# Mutating a nanobody against a bacterial four helix bundle protein

Target sequence: MKRVYELDVYKLAESLSDMIWHDFDKWNKKVQYTVGYQIIRSSDSIAANIAEGYGRYTPADRKKFYLYSRGSLEETKTWLRKLIRRNVLSESTAKEYKTIIDKLGPKLNAFINSTKA

Starting nanobody, numbered sequentially along its chain: QVQLVESGGGLVQAGGSLRLSCAASGFTLDYRVVAWYRQAPGKEREWVAAIIMVAGITKYADSVKGRFTISRDNAKNTVYLQMNSLKPEDTAVYYCYVTKGGEYWGQGTQVTVSA

In silico complex, binder last:
Amino acid sequence: MKRVYELDVYKLAESLSDMIWHDFDKWNKKVQYTVGYQIIRSSDSIAANIAEGYGRYTPADRKKFYLYSRGSLEETKTWLRKLIRRNVLSESTAKEYKTIIDKLGPKLNAFINSTKA
Amino acid sequence: QVQLVESGGGLVQAGGSLRLSCAASGFTLDYRVVAWYRQAPGKEREWVAAIIMVAGITKYADSVKGRFTISRDNAKNTVYLQMNSLKPEDTAVYYCYVTKGGEYWGQGTQVTVSA
Repeated sequence: MKRVYELDVYKLAESLSDMIWHDFDKWNKKVQYTVGYQIIRSSDSIAANIAEGYGRYTPADRKKFYLYSRGSLEETKTWLRKLIRRNVLSESTAKEYKTIIDKLGPKLNAFINSTKA
Repeated sequence: QVQLVESGGGLVQAGGSLRLSCAASGFTLDYRVVAWYRQAPGKEREWVAAIIMVAGITKYADSVKGRFTISRDNAKNTVYLQMNSLKPEDTAVYYCYVTKGGEYWGQGTQVTVSA
């Protein structure tokens, strides 16, 4: 049985949160203390909820946390949209996030669907 | 026992080239964000380049675009910074940086570019 950190879905979630963590330091204080704080929390929750579900025994418990992970991904997308609208992220940076999210979303959905409640 | 070891620094004349290496041990780089930073004497540490390993996406500071190339060798668990057309203002200690739940830095390698 694979460890959680060997799962592709987990690696993609971690990569997304690491990208955000790295970019956070480049943002001004107003952004850091508002949307920046929120997006760090929501993006870290994507991988954290995968790991929590992976440690649960029953399929129903596991799936519940994987659904929370998907919710955290949607929240992260919302904060990214605000960063784009507020000109915090360049178009090229926005495309980089989109590239990772376009891989992560389908992997997470497949992971959820493979978990039979 | 996470360790990042930089190598490849040295003295070079303006217009020359160097290749820096960052070898990781104790963990794999294969899905991390790996970056190079540099710090000149009396200046703040500044970001130079990064690679998002899971997707192979590379990023560069404006001051080095077109001259520096970040790349990887996953089999050797190593990231490289190829530095071409070096200028005296590139003189700095270059640090490898990785996020892995926290921040990890190498000890740095000196690059000196003489006029």

All structures and mutation effects here come from computational prediction, not measurement.

## Asp30 to Asn and Tyr31 to Asp

Problem: The parent, meaning the best design so far, is the starting nanobody. In its CDR1, Asp30 forms a salt bridge with target Lys11, and Tyr31 rests against target Lys11 and Glu14. What happens when both change?

Solution: The pair is predicted to be deleterious and is dropped. The candidate has no reliable pose. Losing the salt bridge or placing an acid beside Glu14 could each be responsible.

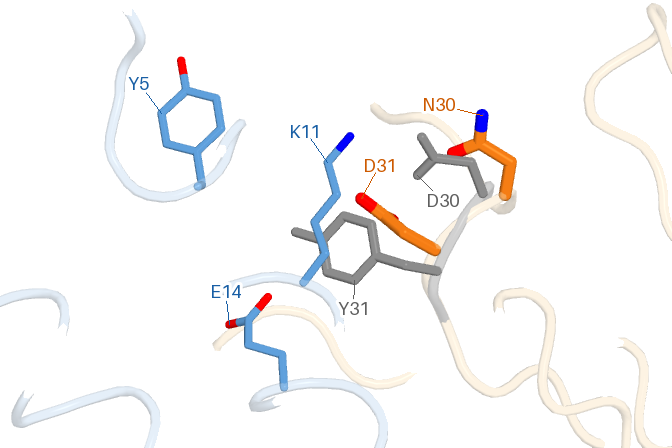
Asp30 to Asn and Tyr31 to Asp near target Tyr5, Lys11 and Glu14, with old side chains gray, new ones orange and target residues blue. In every panel, a dashed line is a polar contact in that particular model; the discussion ignores those that don't recur across predictions.

## Val54 to Leu

Problem: Val54 in CDR2 nestles against target Leu12 and Ser15. How does a longer hydrophobic side chain fare?

Solution: Leucine is predicted to be deleterious, so valine stays. No dependable pose emerges, perhaps because this spot suits valine's compact shape.

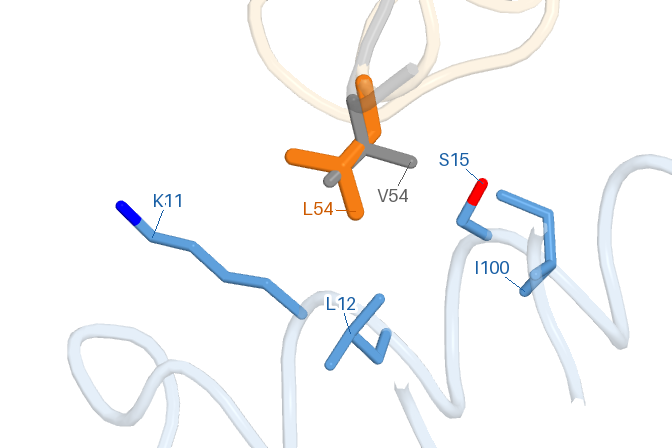
Val54 to Leu near target Lys11, Leu12, Ser15 and Ile100.

## Asp30 to Tyr

Problem: Can an aromatic ring replace the binder's Asp30, the charged partner of target Lys11?

Solution: The prediction is deleterious, and the parent stands. The candidate's placement is uncertain. This lone mutation suggests that the negative charge facing Lys11 matters.

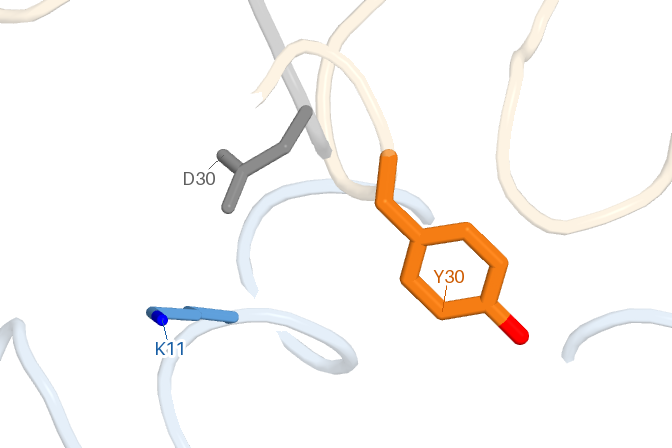
Asp30 to Tyr beside target Lys11.

## Asp30 to Arg and Thr99 to Ser

Problem: Binder Asp30 pairs with target Lys11, while Thr99 in CDR3 leans on target Trp21. What follows from reversing the charge and trimming the threonine?

Solution: This candidate is discarded, as the mutations are predicted to be deleterious. It finds no convincing pose. Arginine probably repels Lys11, though serine's share is unknown.

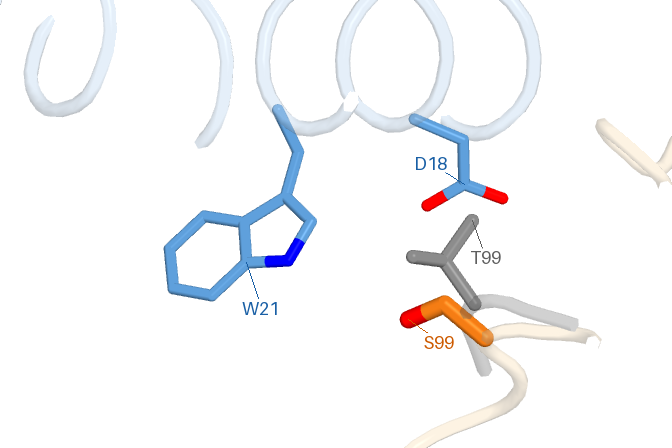
Thr99 to Ser near target Asp18 and Trp21.

## Ala50 to Leu

Problem: Ala50 in CDR2 only grazes target His22. What does extra bulk do here?

Solution: The mutation is predicted to be neutral and is not kept. Leucine does settle against His22, but the added contact apparently contributes little.

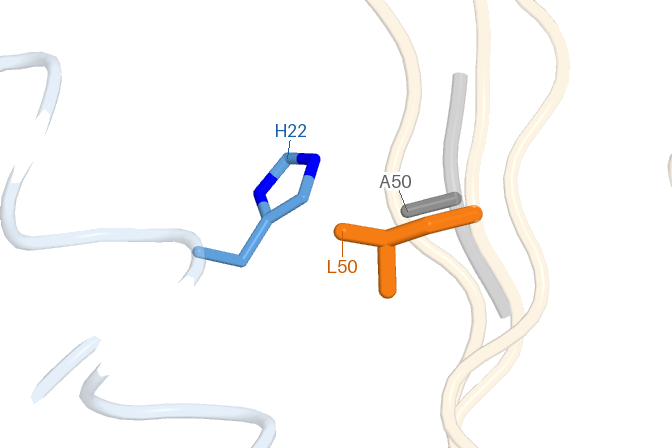
Ala50 to Leu beside target His22.

## Tyr31 to Asp and Lys59 to Arg

Problem: Binder Tyr31 lies against target Lys11 and Glu14. Lys59 in CDR2 forms salt bridges with target Asp23 and Glu96, close to the like-charged Lys26. How does this combination fare?

Solution: Together they are predicted to be deleterious, leaving the parent unchanged. The pose is unreliable. Asp31 is the likelier cause, since it removes a ring and brings negative charge near Glu14, whereas arginine preserves lysine's charge.

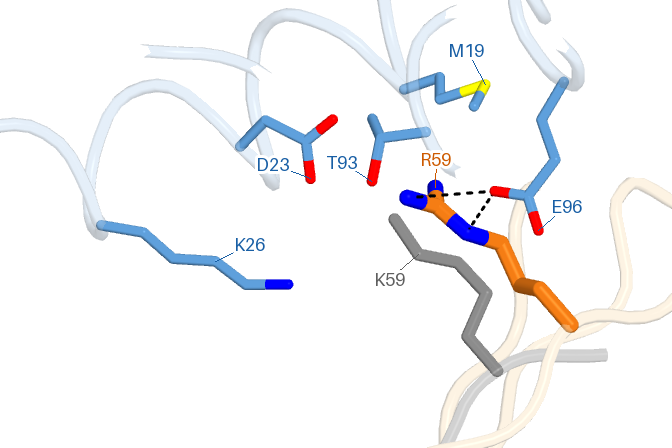
Lys59 to Arg among target Met19, Asp23, Lys26, Thr93 and Glu96.

## Thr58 to Ile and Lys59 to Arg

Problem: In CDR2, Thr58 brushes target Glu96, and Lys59 bridges target Asp23 and Glu96. What do isoleucine and arginine make of these positions?

Solution: The predicted effect is neutral, and neither is adopted. Ile58 makes no lasting contact, Arg59 keeps the salt bridges, and binder Tyr31 gains a hydrogen bond to target Glu14. Arginine seems tolerated, which strengthens the case against Asp31.

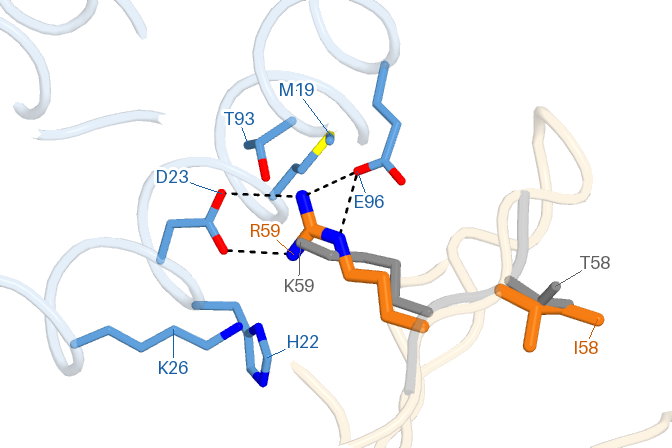
Thr58 to Ile and Lys59 to Arg near target Met19, His22, Asp23, Lys26, Thr93 and Glu96.

## Ile57 to Met and Thr99 to Gly

Problem: Ile57 in CDR2 contacts target Glu96 and Thr99, while the binder's own Thr99 meets target Trp21. What if one lengthens and the other loses its side chain?

Solution: The pair is predicted to be beneficial, and this candidate becomes the parent. Met57 additionally reaches target Ile100, while Gly99 only skims target Asp18 and Trp21. Binder Val33 gains a backbone hydrogen bond to Asp18, Tyr97 a hydrogen bond to Trp21, and Ile52 contact with Glu96. Longer reach, closer seating or both may explain the gain.

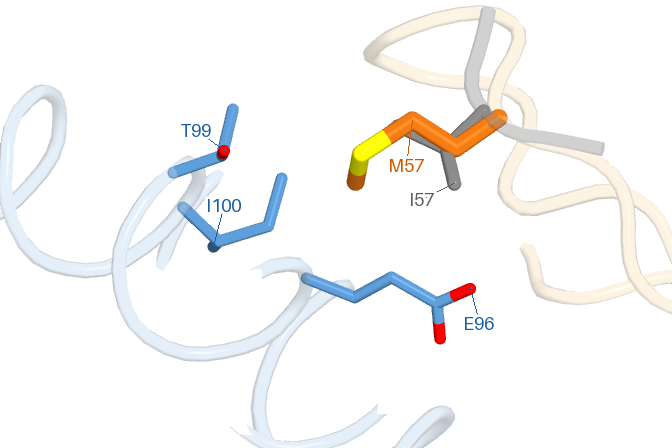
Ile57 to Met beside target Glu96, Thr99 and Ile100.

## Lys100 to Gly and Gly101 to Arg

Problem: In CDR3, Lys100 touches target Asp18 and forms a salt bridge with target Asp44, while Gly101 has no stable contact. What comes of moving the positive charge one position along?

Solution: The shift is predicted to be beneficial, and both mutations carry forward. Gly100 makes only glancing contact, but Arg101 takes over the salt bridge to target Glu14 from binder Arg32, which now lies against Asp18. Binder Gly99's backbone hydrogen-bonds to target His22, and Glu103 to target Trp21. The arginines plausibly cover this acidic stretch better, though neither mutation is tested alone.

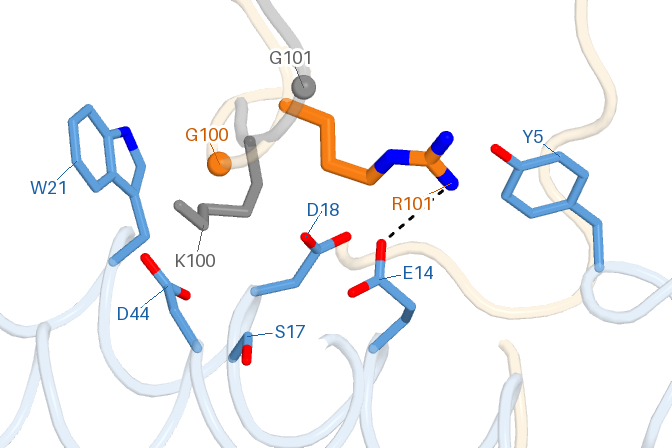
Lys100 to Gly and Gly101 to Arg near target Tyr5, Glu14, Ser17, Asp18, Trp21 and Asp44.

## Arg32 to Ile and Arg101 to Glu

Problem: Arg32 in CDR1 forms a salt bridge with target Asp18, as Arg101 does with target Glu14. How do a hydrophobe and an acid serve instead?

Solution: They are predicted to be strongly deleterious and are rejected. No credible pose remains, probably because neither can pair with these acids and Glu101 would repel Glu14.

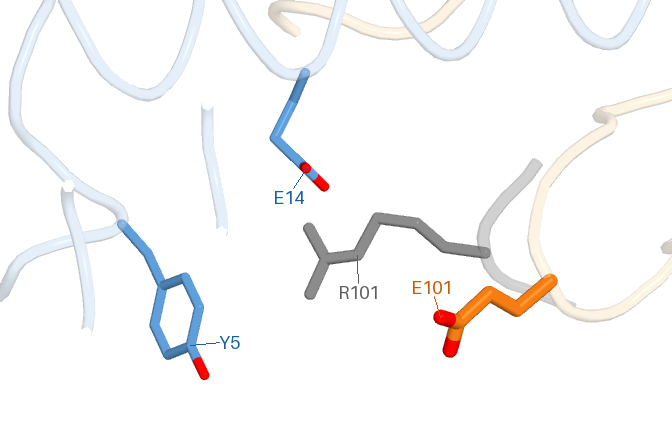
Arg101 to Glu near target Tyr5 and Glu14, with the candidate laid onto the parent's pose.

## Arg32 to Gly and Val33 to Ala

Problem: Binder Arg32 pairs with target Asp18. Neighboring Val33 sits against target Asp18, Met19 and His22, with backbone hydrogen bonds to Asp18 and His22. What happens when both shrink?

Solution: A large deleterious effect is predicted, so the parent stays. The candidate cannot be placed reliably, likely because it sheds both charge pairing and central packing.

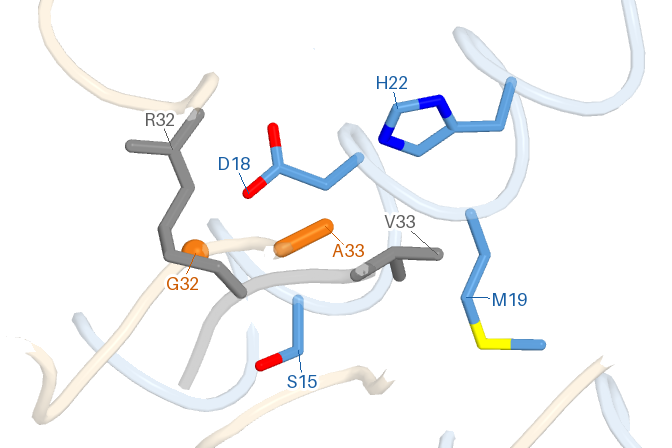
Arg32 to Gly and Val33 to Ala near target Ser15, Asp18, Met19 and His22.

## Ala55 to Gly and Gly99 to Glu

Problem: Ala55 in CDR2 lightly touches target Ile100, and binder Gly99's backbone hydrogen-bonds to target His22. What results from removing one side chain and adding another?

Solution: This pair, predicted to be highly deleterious, is set aside. Its pose is unresolved. Glutamate may crowd the backbone contact and repel target Asp18, although Gly55 could also loosen CDR2.

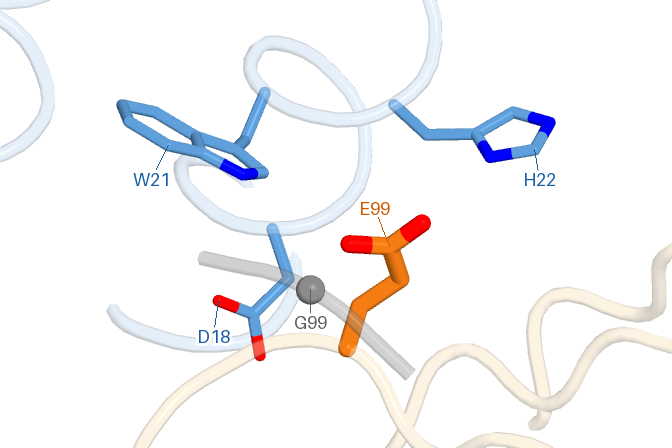
Gly99 to Glu near target Asp18, Trp21 and His22.

## Thr58 to Gly and Gly99 to Leu

Problem: Binder Thr58 just reaches target Glu96, and Gly99 meets target His22 through its backbone. How does an uncharged side chain at 99 fare alongside glycine at 58?

Solution: The combination is predicted to be severely deleterious and is not retained. Again there is no trustworthy pose. Glutamate and leucine share bulk, suggesting limited room at 99, but each arrives with a second mutation.

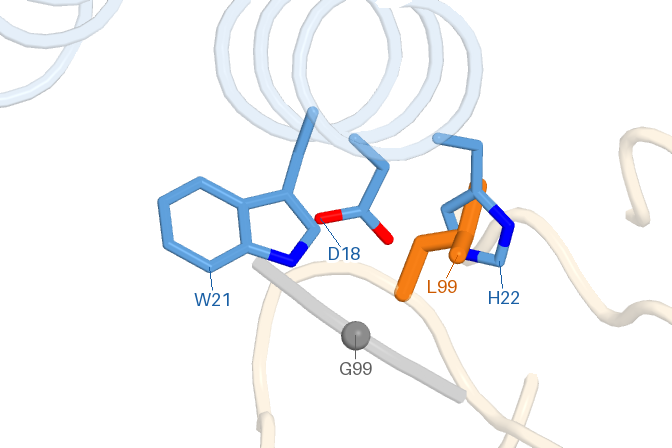
Gly99 to Leu near target Asp18, Trp21 and His22, with the candidate overlaid on the parent's pose.

## Tyr31 to His

Problem: Binder Tyr31 rests on target Lys11 and Glu14, and its backbone hydrogen-bonds to target Ser15. What does a smaller, polar ring do?

Solution: Histidine is predicted to be beneficial and joins the parent. It preserves those contacts and adds a hydrogen bond to Glu14, which binder Arg32 now also touches. It probably combines a ring's packing with a well-placed hydrogen-bond donor.

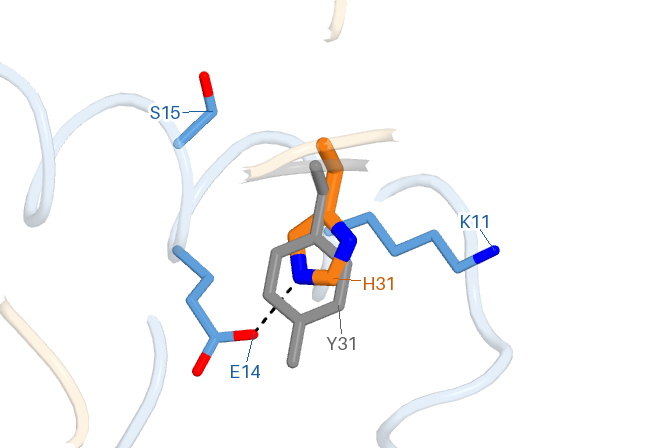
Tyr31 to His beside target Lys11, Glu14 and Ser15.

## Arg32 to Tyr and Glu103 to Pro

Problem: Binder Arg32 lies against target Glu14 and forms a salt bridge with Asp18. Glu103 in CDR3 touches and hydrogen-bonds to target Trp21. Can tyrosine and proline stand in?

Solution: The prediction is strongly deleterious, and both are dropped. Tyr32 scarcely meets the acids, and Pro103 has no consistent contact. Binder Gly100 gains a backbone hydrogen bond to Asp18, but His31 and Gly99 lose theirs, and Arg101 no longer packs against Glu14. Lost charge and a constrained CDR3 may both contribute.

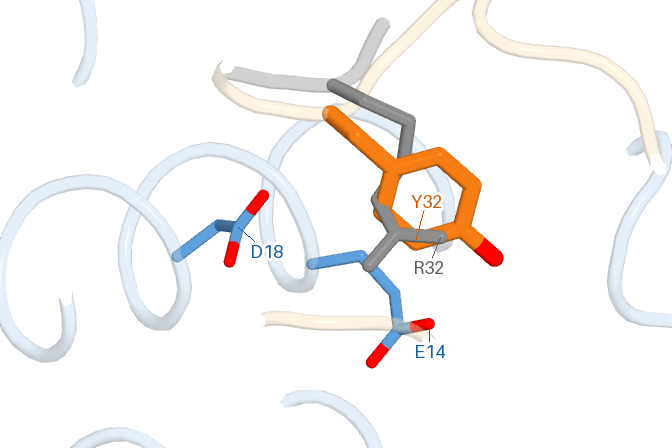
Arg32 to Tyr near target Glu14 and Asp18.

## Val54 to Leu

Problem: In the current parent, Val54 touches target Ser15. How does leucine fare in this changed setting?

Solution: It is predicted to be very deleterious, so valine remains. Leu54 holds no lasting target contact. As before, the longer side chain may fit poorly, though the contacts do not explain the size of the effect.

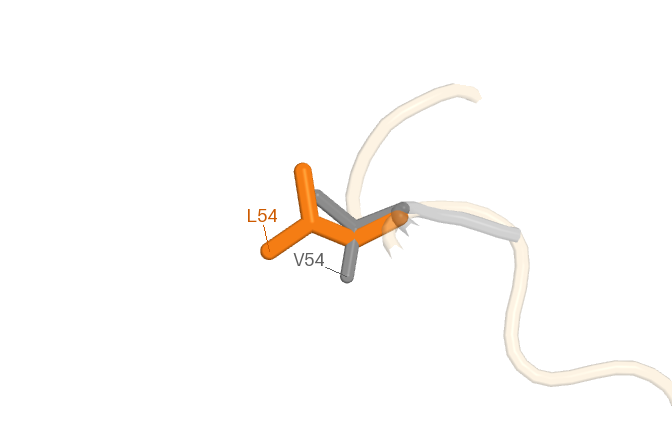
Val54 to Leu, with the parent laid onto the candidate's pose and no target residue close enough to draw.

## What this target wants from a binder

The best design carries Tyr31 to His, Ile57 to Met, Thr99 to Gly, Lys100 to Gly and Gly101 to Arg. It is predicted to be a large improvement on the start, with a confidently modelled interface.

Final sequence: QVQLVESGGGLVQAGGSLRLSCAASGFTLDHRVVAWYRQAPGKEREWVAAIIMVAGMTKYADSVKGRFTISRDNAKNTVYLQMNSLKPEDTAVYYCYVGGRGEYWGQGTQVTVSA

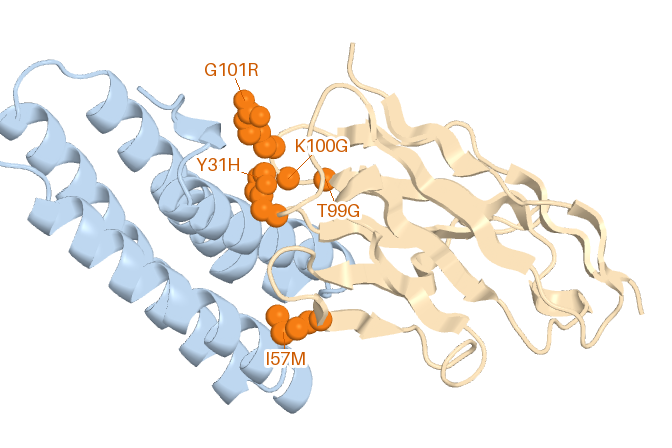
The final complex, with the target pale blue, the binder pale orange and side chains that differ from the start as orange spheres.

The predictions favor matched charges along the target's helices: binder Asp30 facing Lys11, Arg101 facing Glu14, Arg32 facing Asp18, and lysine or arginine at 59 between Asp23 and Glu96. At binder position 31, they favor a ring that can hydrogen-bond to target Glu14.

Favored packing comes from binder Val33 and Ile52 over target Met19, compact Val54 at Ser15, and Met57 reaching Ile100. Glycine at binder position 99 appears to let the backbone approach target His22, while binder Tyr97 and Glu103 hydrogen-bond to Trp21.

The predictions disfavor losing the acid at binder position 30 and placing leucine at 54. From paired mutations, they also argue against acids at 31 or 101, removing Arg32, and bulk at 99.